# Mutating a minibinder against a Parasutterella S26 peptidase

The target was the peptidase S26 domain-containing protein from Parasutterella.

Target sequence: MSRMKAHPRVFWHRLKDHVRRFGWIWLAVFLILSLVNHRWHLALNRSHSLPFKLFAIERGQKEVKVGDYVAFEPKPSAVGGYRLTFIKEVGCGPGQTLTRENRTFYCDGKELTTAKERALNGNPLVATQPQVLGEDQYFVRGTHKDSYDSRYEAFGLIDRCRFSGKAHPLF

Starting binder: MSEEELEELRKRIKELQEIAHGMPKIFVVYDPPFEEVGEGKYSEKTLLIMEKVEKLQIFLNKIVLFLYFFFFHFL

Backbone model:
Amino acid sequence: MSRMKAHPRVFWHRLKDHVRRFGWIWLAVFLILSLVNHRWHLALNRSHSLPFKLFAIERGQKEVKVGDYVAFEPKPSAVGGYRLTFIKEVGCGPGQTLTRENRTFYCDGKELTTAKERALNGNPLVATQPQVLGEDQYFVRGTHKDSYDSRYEAFGLIDRCRFSGKAHPLF
Amino acid sequence: MSEEELEELRKRIKELQEIAHGMPKIFVVYDPPFEEVGEGKYSEKTLLIMEKVEKLQIFLNKIVLFLYFFFFHFL
């Protein structure tokens, strides 16, 4: 009597044993990855504002300090640009003193950035006024000279409630 | 691009956005060219990037869905 090659039955039995022994591991890995994916977004940097190419956004993390990167939604949105985000560096935070000499900004005396007088289209740009930042106010900036950020009054200081999350540069 | 071509691109992006959802969610960092400041419309360069990112998200969603059905079908 030759050895029966019941390939479908033997394969099924081996598959069922594998799932029974490792099914909880598979489920646990899937749930962990789902939770991680729910709390994190990726952002591709195609702008000149910051030197990094890819960011990970930690959703809901709004506690940030000077030197951290923050993500927040741009306004307005004519097409529904819900995949667009600002990512800027915190230059000055609540309770700190934002000063300006000519068009160069300082946070508690530390030099931050310089506002340009005109946009590339020729429109004048009004520099943000010196002030002591309020409890939830942040001065955010990019490192590039052409970055559109808190150095300009129309962009303004960013309130903590606008943050969608903390951004972590990956590379 | 002409204004008609830009409007068709905006319409196509809106259609893509309705089906482009999934994990991981991919964003693009926005830093408007100054001609966009205060206009409420995105430039051609920004619109082209938006279209590419929406298409990338759809492609990624298909890969994830295929792997999900493939592996869970063998479990």
């Amino acid at each position: 009597m030759s050895r029966m090659k019941a390939h479908p039955r033997v394969f099924w039995h081996r598959l069922k044993d594998h799932v029974r022994r490792f099914g909880w591991i598979w489920l646990a890995v899937f749930l962990i990855l789902s939770l991680v994916n729910h709390r994190w977004h990726l952002a591709l940097n195609r702008s000149h504002s910051l030197p990094f190419k890819l960011f990970a956004i930690e959703r809901g993390q709004k506690e940030v300090k000077v030197g951290d990167y923050v993500a927040f939604e741009p306004k307005p949105s004519a097409v529904g640009g819900y995949r667009l985000t600002f990512i800027k560096e915190v230059g000055c935070g609540p309770g700190q003193t934002l000063t300006r000499e000519n068009r160069t900004f300082y946070c508690d005396g530390k030099e931050l950035t310089t506002a340009k007088e005109r946009a590339l289209n020729g429109n004048p740009l009004v520099a943000t006024q010196p002030q002591v930042l309020g409890e939830d106010q942040y001065f955010v900036r990019g490192t590039h000279k052409d970055s559109y950020d808190s150095r300009y009054e129309a962009f303004g200081l960013i309130d903590r409630c606008r943050f969608s999350g903390k951004a972590h540069p990956l590379f | 691009m002409s204004e008609e071509e830009l409007e068709e691109l905006r319409k196509r992006i809106k259609e893509l956005q309705e089906i482009a959802h999934g994990m991981p969610k991919i964003f693009v960092v926005y830093d408007p060219p100054f001609e966009e400041v205060g206009e409420g419309k995105y430039s051609e360069k920004t619109l082209l990037i938006m279209e590419k990112v929406e298409k990338l998200q759809i492609f990624l969603n298909k890969i994830v869905l295929f792997l999900y059905f493939f592996f869970f079908h063998f479990l």

Nothing was tested at the bench; every structure and every effect on binding came from a model.

## F34P and L56I

The binder's F34, in its second helix, rested on target L120 and Y148, while its third-helix L56 had no steady partner. Honestly, the mutant looked like a wash in the prediction. The pose shifted, and proline met target L125 and Y148 and made a backbone hydrogen bond to L120, perhaps making up for the lost aromatic ring. The starting design remained the template.

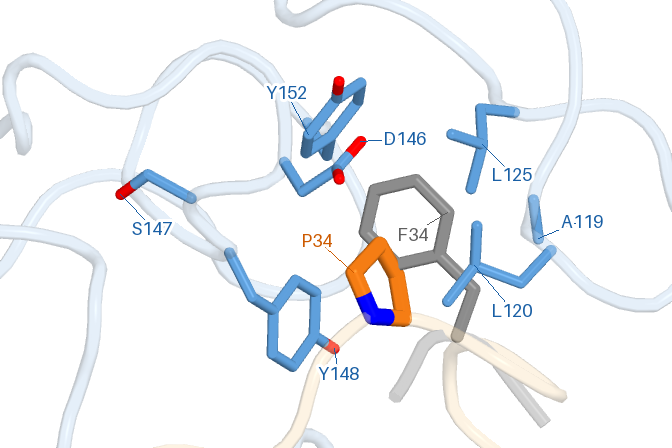
F34P near target L120, L125 and Y148, with the old side chain gray, the new one orange and target residues blue. Each close-up shows one of several predicted models, with close polar atoms joined by dashes; the text goes by what most predictions agree on, which may be fewer bonds.

## E8→K and D31→E

Binder E8, in the first helix, had no steady contact. D31, in the loop after the strand, made a salt bridge to target K88 and a hydrogen bond to the Y148 backbone. With both mutations, affinity was expected to rise, and this variant became the template.

In a shifted pose, E31 kept the salt bridge, hydrogen-bonded to target S49 and packed against S47 and F86. K8 found no partner, so glutamate's longer reach was the likelier cause, though it was not tested alone.

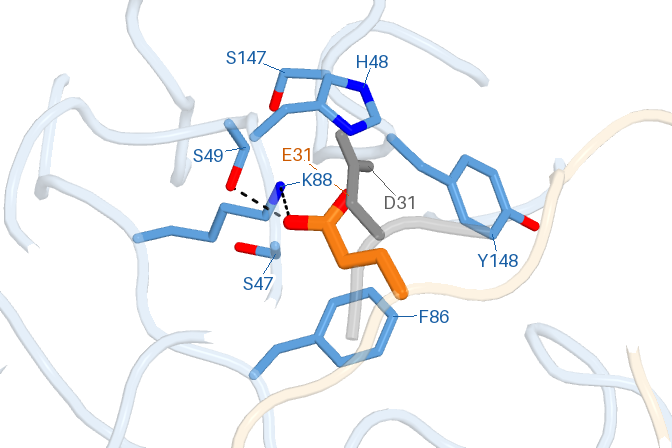
D31→E among target S47, S49, F86 and K88.

## F27→R, V37→A and G38→I

On the binder's strand, F27 lay against target H41, A43 and T85. In the second helix, V37 touched target V79, and G38 had no steady contact. Predicted affinity went up, and all three mutations were carried forward.

R27 preserved the backbone pairing with target L42 and L44, A37 met Y148, and I38 reached Y148 and A154. Placing a hydrophobic side chain where glycine offered none plausibly helped, but the credit belonged to the set.

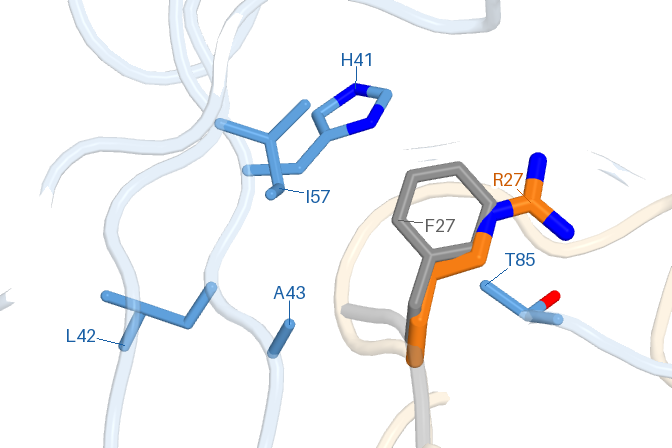
F27→R beside target H41, A43 and T85.

## E31→N and E39→P

Binder E31 was now engaging target S49, F86, K88 and Y148, and second-helix E39 hydrogen-bonded to target N121 and N123. This mutant looked like a step backward in the model and was dropped. The shorter, neutral N31 bonded to target S47 but lost the salt bridge, and P39 had no steady contact. Either loss could have mattered, as could proline's tendency to disturb a helix.

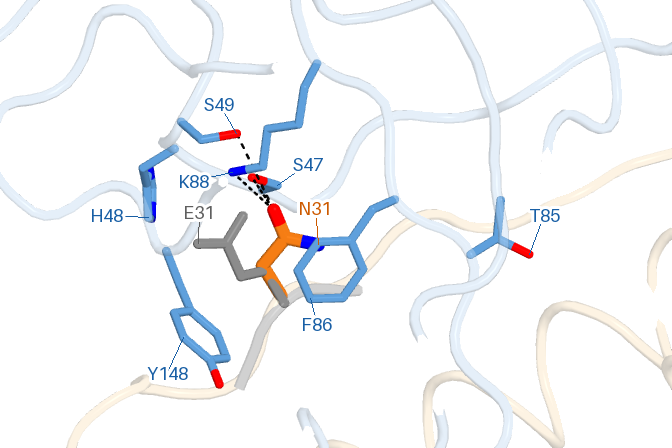
E31→N near target S47, S49 and K88.

## F34→G and L56→F

Binder F34 sat among target A119, L125, D146 and Y148, while L56 only grazed target L44. With these mutations, affinity was expected to hold steady, so the template stayed. G34 merely brushed target Y148, and F56 got no better hold on L44. Despite its contacts, the ring at position 34 seemed dispensable.

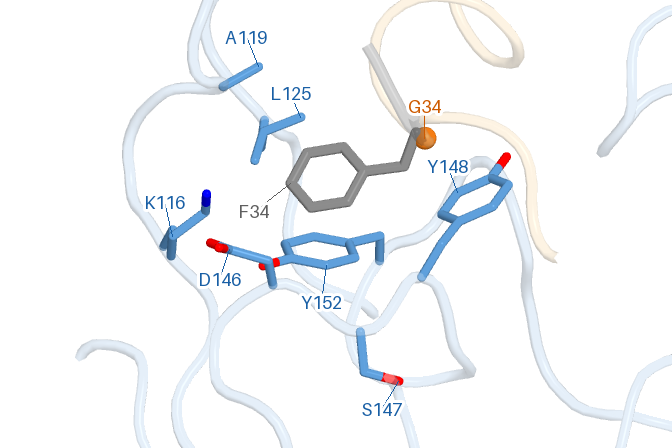
F34→G beside target A119, L125, D146 and Y148.

## E31→T and Y68→T

This variant replaced binder E31, the partner of target K88, and third-helix Y68, which packed against and hydrogen-bonded to target N37. Predicted affinity went down, and neither mutation was kept.

T31 bonded to target S47 but gave up S49, K88 and Y148, while T68 settled on F30. Binder K25 also lost its backbone bond to target L42. The missing glutamate was again a suspect, though not the only one.

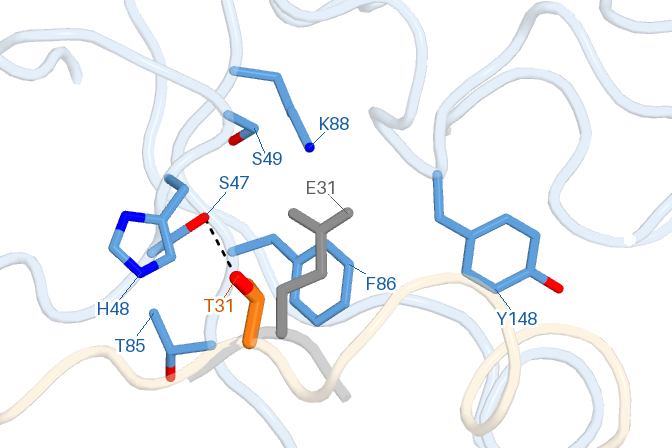
E31→T near target S47, F86 and K88.

## E31→T, F34→W and I38→W

Here binder E31 gave way along with F34 and I38, all of which touched target Y148. In the prediction, this looked like a large step backward, and the template stood.

T31 again lacked the salt bridge. W34 added a contact with target K116 and a bond to the D146 backbone, while W38 kept A154 but lost Y148. The bulky rings may have fitted poorly, compounding the loss of glutamate.

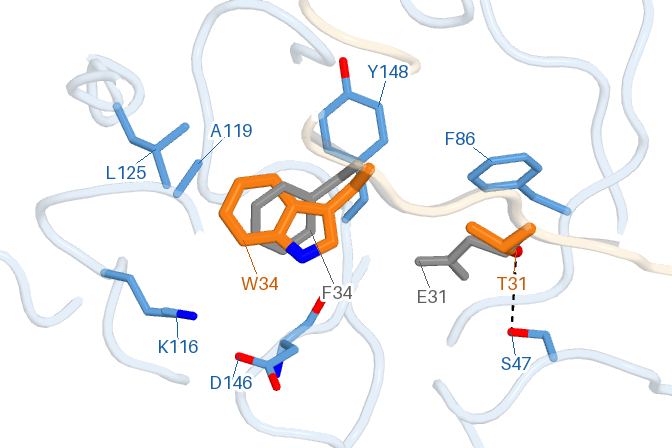
F34→W and E31→T with target S47, F86, K116, D146 and Y148.

## K25→Y and F34→I

Binder K25, just before the strand, touched target N37 and paired with the L42 backbone, but lay near the positive R59. Binder F34 still rested on target A119, L125, D146 and Y148. Affinity was expected to rise with this pair, which became the new template.

Y25 kept lysine's contacts without its charge, and binder P24 gained a backbone hydrogen bond to target R59. I34 nestled against target L125, Y148 and Y152. Relief of repulsion, a better hydrophobic fit, or both could have been responsible.

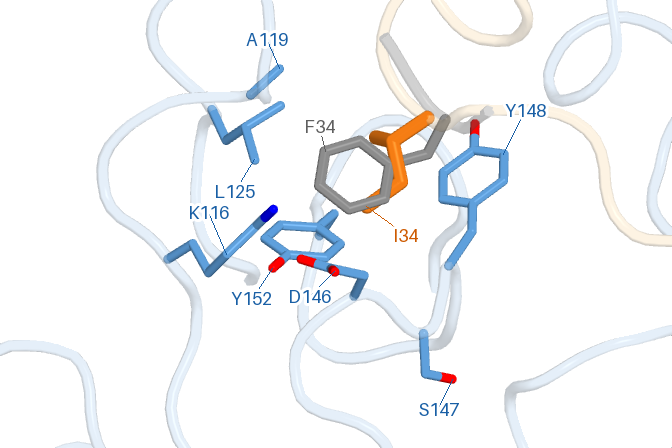
F34→I among target L125, Y148 and Y152.

## I13→V and V28→I

Binder I13, in the first helix, leaned on target Y82, and V28, on the strand, met target L44 and R46. Predicted affinity stayed about the same, as did the template. Both replacements kept the same partners, suggesting that these sites tolerated a small change in hydrophobic bulk.

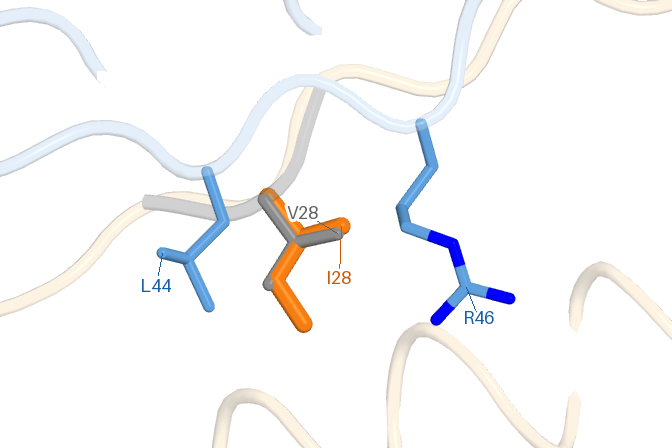
V28→I beside target L44 and R46.

## I13→V and L56→E

The valine substitution at binder I13, against target Y82, came this time with a change at L56, which skimmed target L44. Honestly, the modelled result was a wash, and neither was kept. V13 held its contact, and E56 formed a salt bridge with target R46. Exposed ion pairs often barely repay the cost of shedding water, which may have applied here.

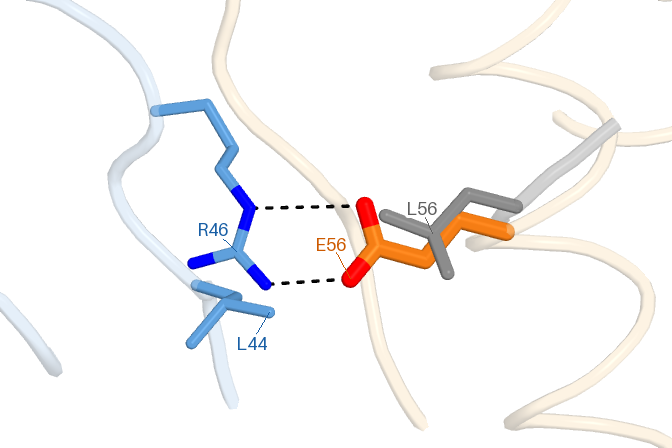
L56→E near target L44 and R46.

## L56→E and F69→H

Both mutations fell in the binder's third helix, where L56 hardly reached target L44 and F69 had no steady partner. Affinity was expected to hold steady, leaving the template in place. The bridge from E56 to target R46 reappeared without evident benefit, and H69 stayed out of contact.

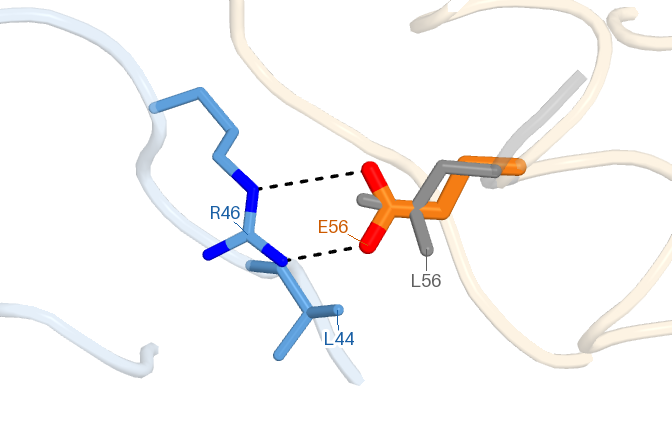
L56→E with target L44 and R46.

## Q17→E, R27→Q and E31→D

Binder Q17, in the first helix, engaged target Y82 and R83. R27 paired with the target's strand and touched T85, and E31 bridged to K88. Predicted affinity went down, and the variant was set aside.

E17 kept glutamine's contacts, though neighboring E18 lost its salt bridge to target R83. Q27 traded target T85 for H41. D31 still reached target K88 but lost S49 and Y148, hinting that length mattered alongside charge, although the other mutations clouded that reading.

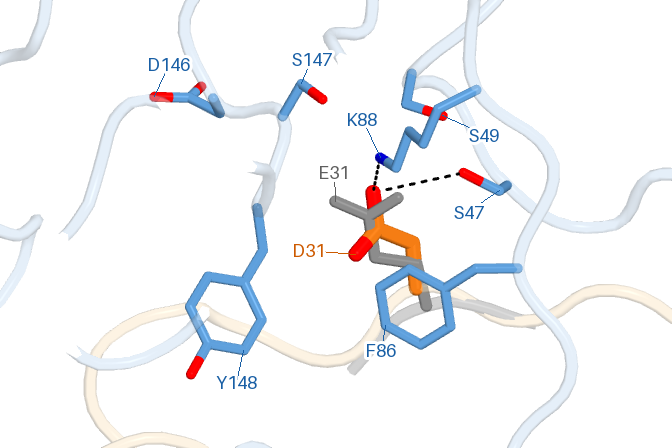
E31→D near target S47, S49, K88 and Y148.

## V28→S, E35→K and A37→E

Binder V28 lay on target L44 and R46, while in the second helix E35 met target A119 and N121, and A37 met Y148. The computed result looked like a step backward, so the template stayed.

S28 only brushed target L44 and T85, K35 touched L120 and N121, and E37 remained on Y148. Binder I38 also slipped off target A154. Lost hydrophobic packing on the strand was one plausible cause; the altered charges on the helix were another.

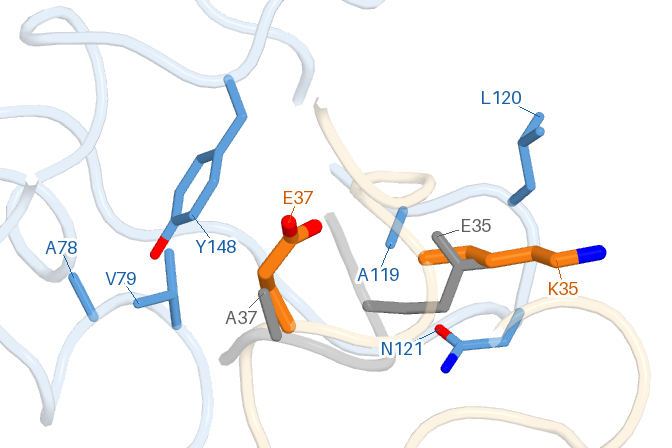
E35→K and A37→E near target A119, L120, N121 and Y148.

## G22→S and Y68→H

Binder G22, ending the first helix, had no steady contact, and Y68 now rested on target F30. With both replaced, affinity was expected to hold steady, and the template was retained. S22 found no partner, while H68 hydrogen-bonded to target S34, apparently a fair exchange for the aromatic packing.

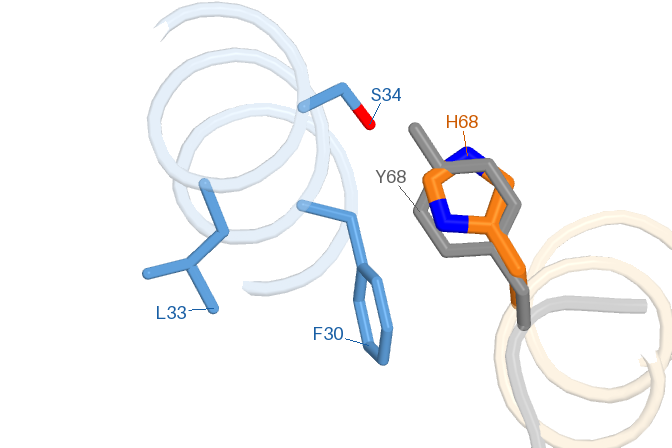
Y68→H beside target F30, L33 and S34.

## I26→V and L56→E

Binder I26, on the strand, made only glancing contact with target L42, as did L56 with target L44. Predicted affinity stayed about the same, and nothing was carried forward. V26 remained peripheral, and E56 again paired with target R46, while binder V28 lost its contact with L44.

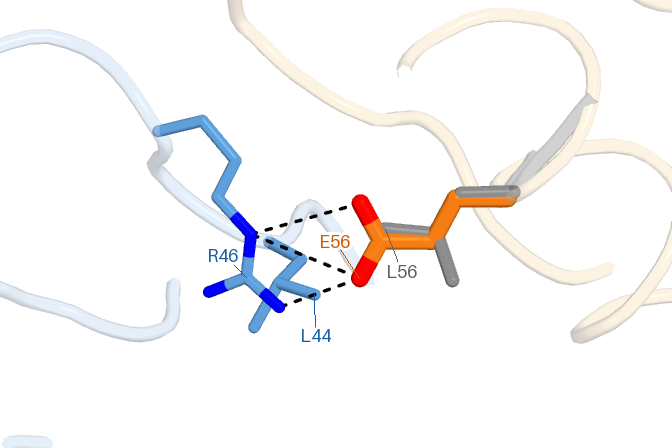
L56→E alongside target L44 and R46.

## V28→I and L56→E

This variant changed binder V28, which packed against target L44 and R46, and L56, at the fringe of target L44. In the prediction it looked like a wash, and the template stayed. I28 kept valine's partners and E56 bridged to target R46, a pairing that seemed to add little in any variant.

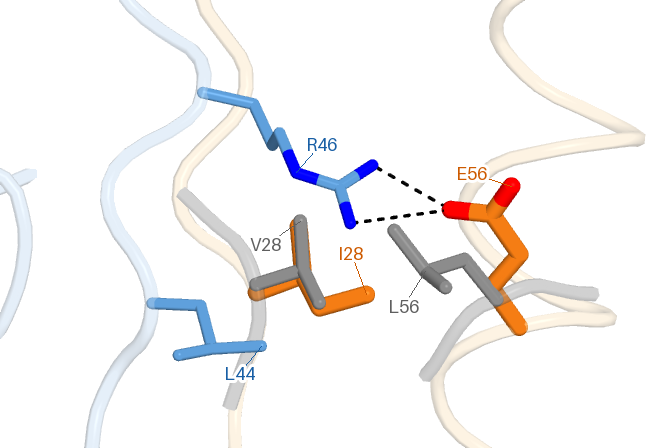
V28→I and L56→E beside target L44 and R46.

## What this target wanted

The best design carried E8→K, K25→Y, F27→R, D31→E, F34→I, V37→A and G38→I. It was predicted to bind far better than the start, with a confidently modelled interface.

Final binder: MSEEELEKLRKRIKELQEIAHGMPYIRVVYEPPIEEAIEGKYSEKTLLIMEKVEKLQIFLNKIVLFLYFFFFHFL

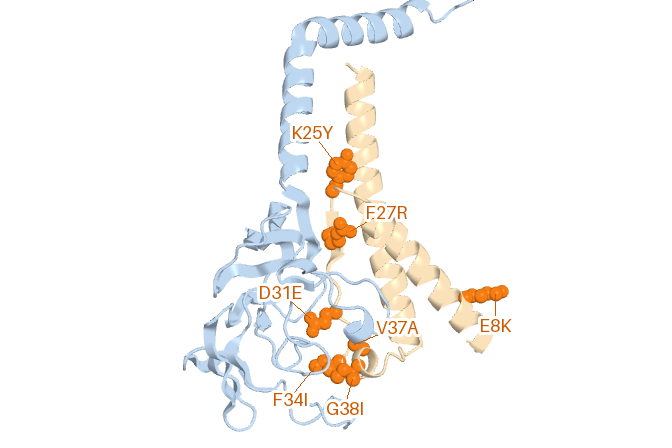
The final complex, with the target pale blue, the binder pale orange and side chains that differ from the start as orange spheres.

The predictions favored a binder whose positions 25, 27 and 29 paired through the backbone with target L42, L44 and R46, with valine or isoleucine at 28. They favored glutamate at binder position 31, long enough to engage target S49, K88 and Y148 together. Every variant that replaced it fared worse, though each carried other mutations.

Around target Y148, they favored modest hydrophobic side chains: isoleucine at binder positions 34 and 38 and alanine at 37, although 34 also tolerated glycine and proline. Uncharged tyrosine suited binder position 25, near target R59. Binder I13, Q17, E18 and H21 covered target Y82 and R83, and binder Y68, F71 and L75 covered target W26 and F30, though these patches were less explored.

The predictions argued against the combinations that shortened binder position 31, put tryptophans at 34 and 38 or proline at 39, or joined serine at 28 with new charges at 35 and 37. An extra salt bridge from position 56 brought no predicted gain.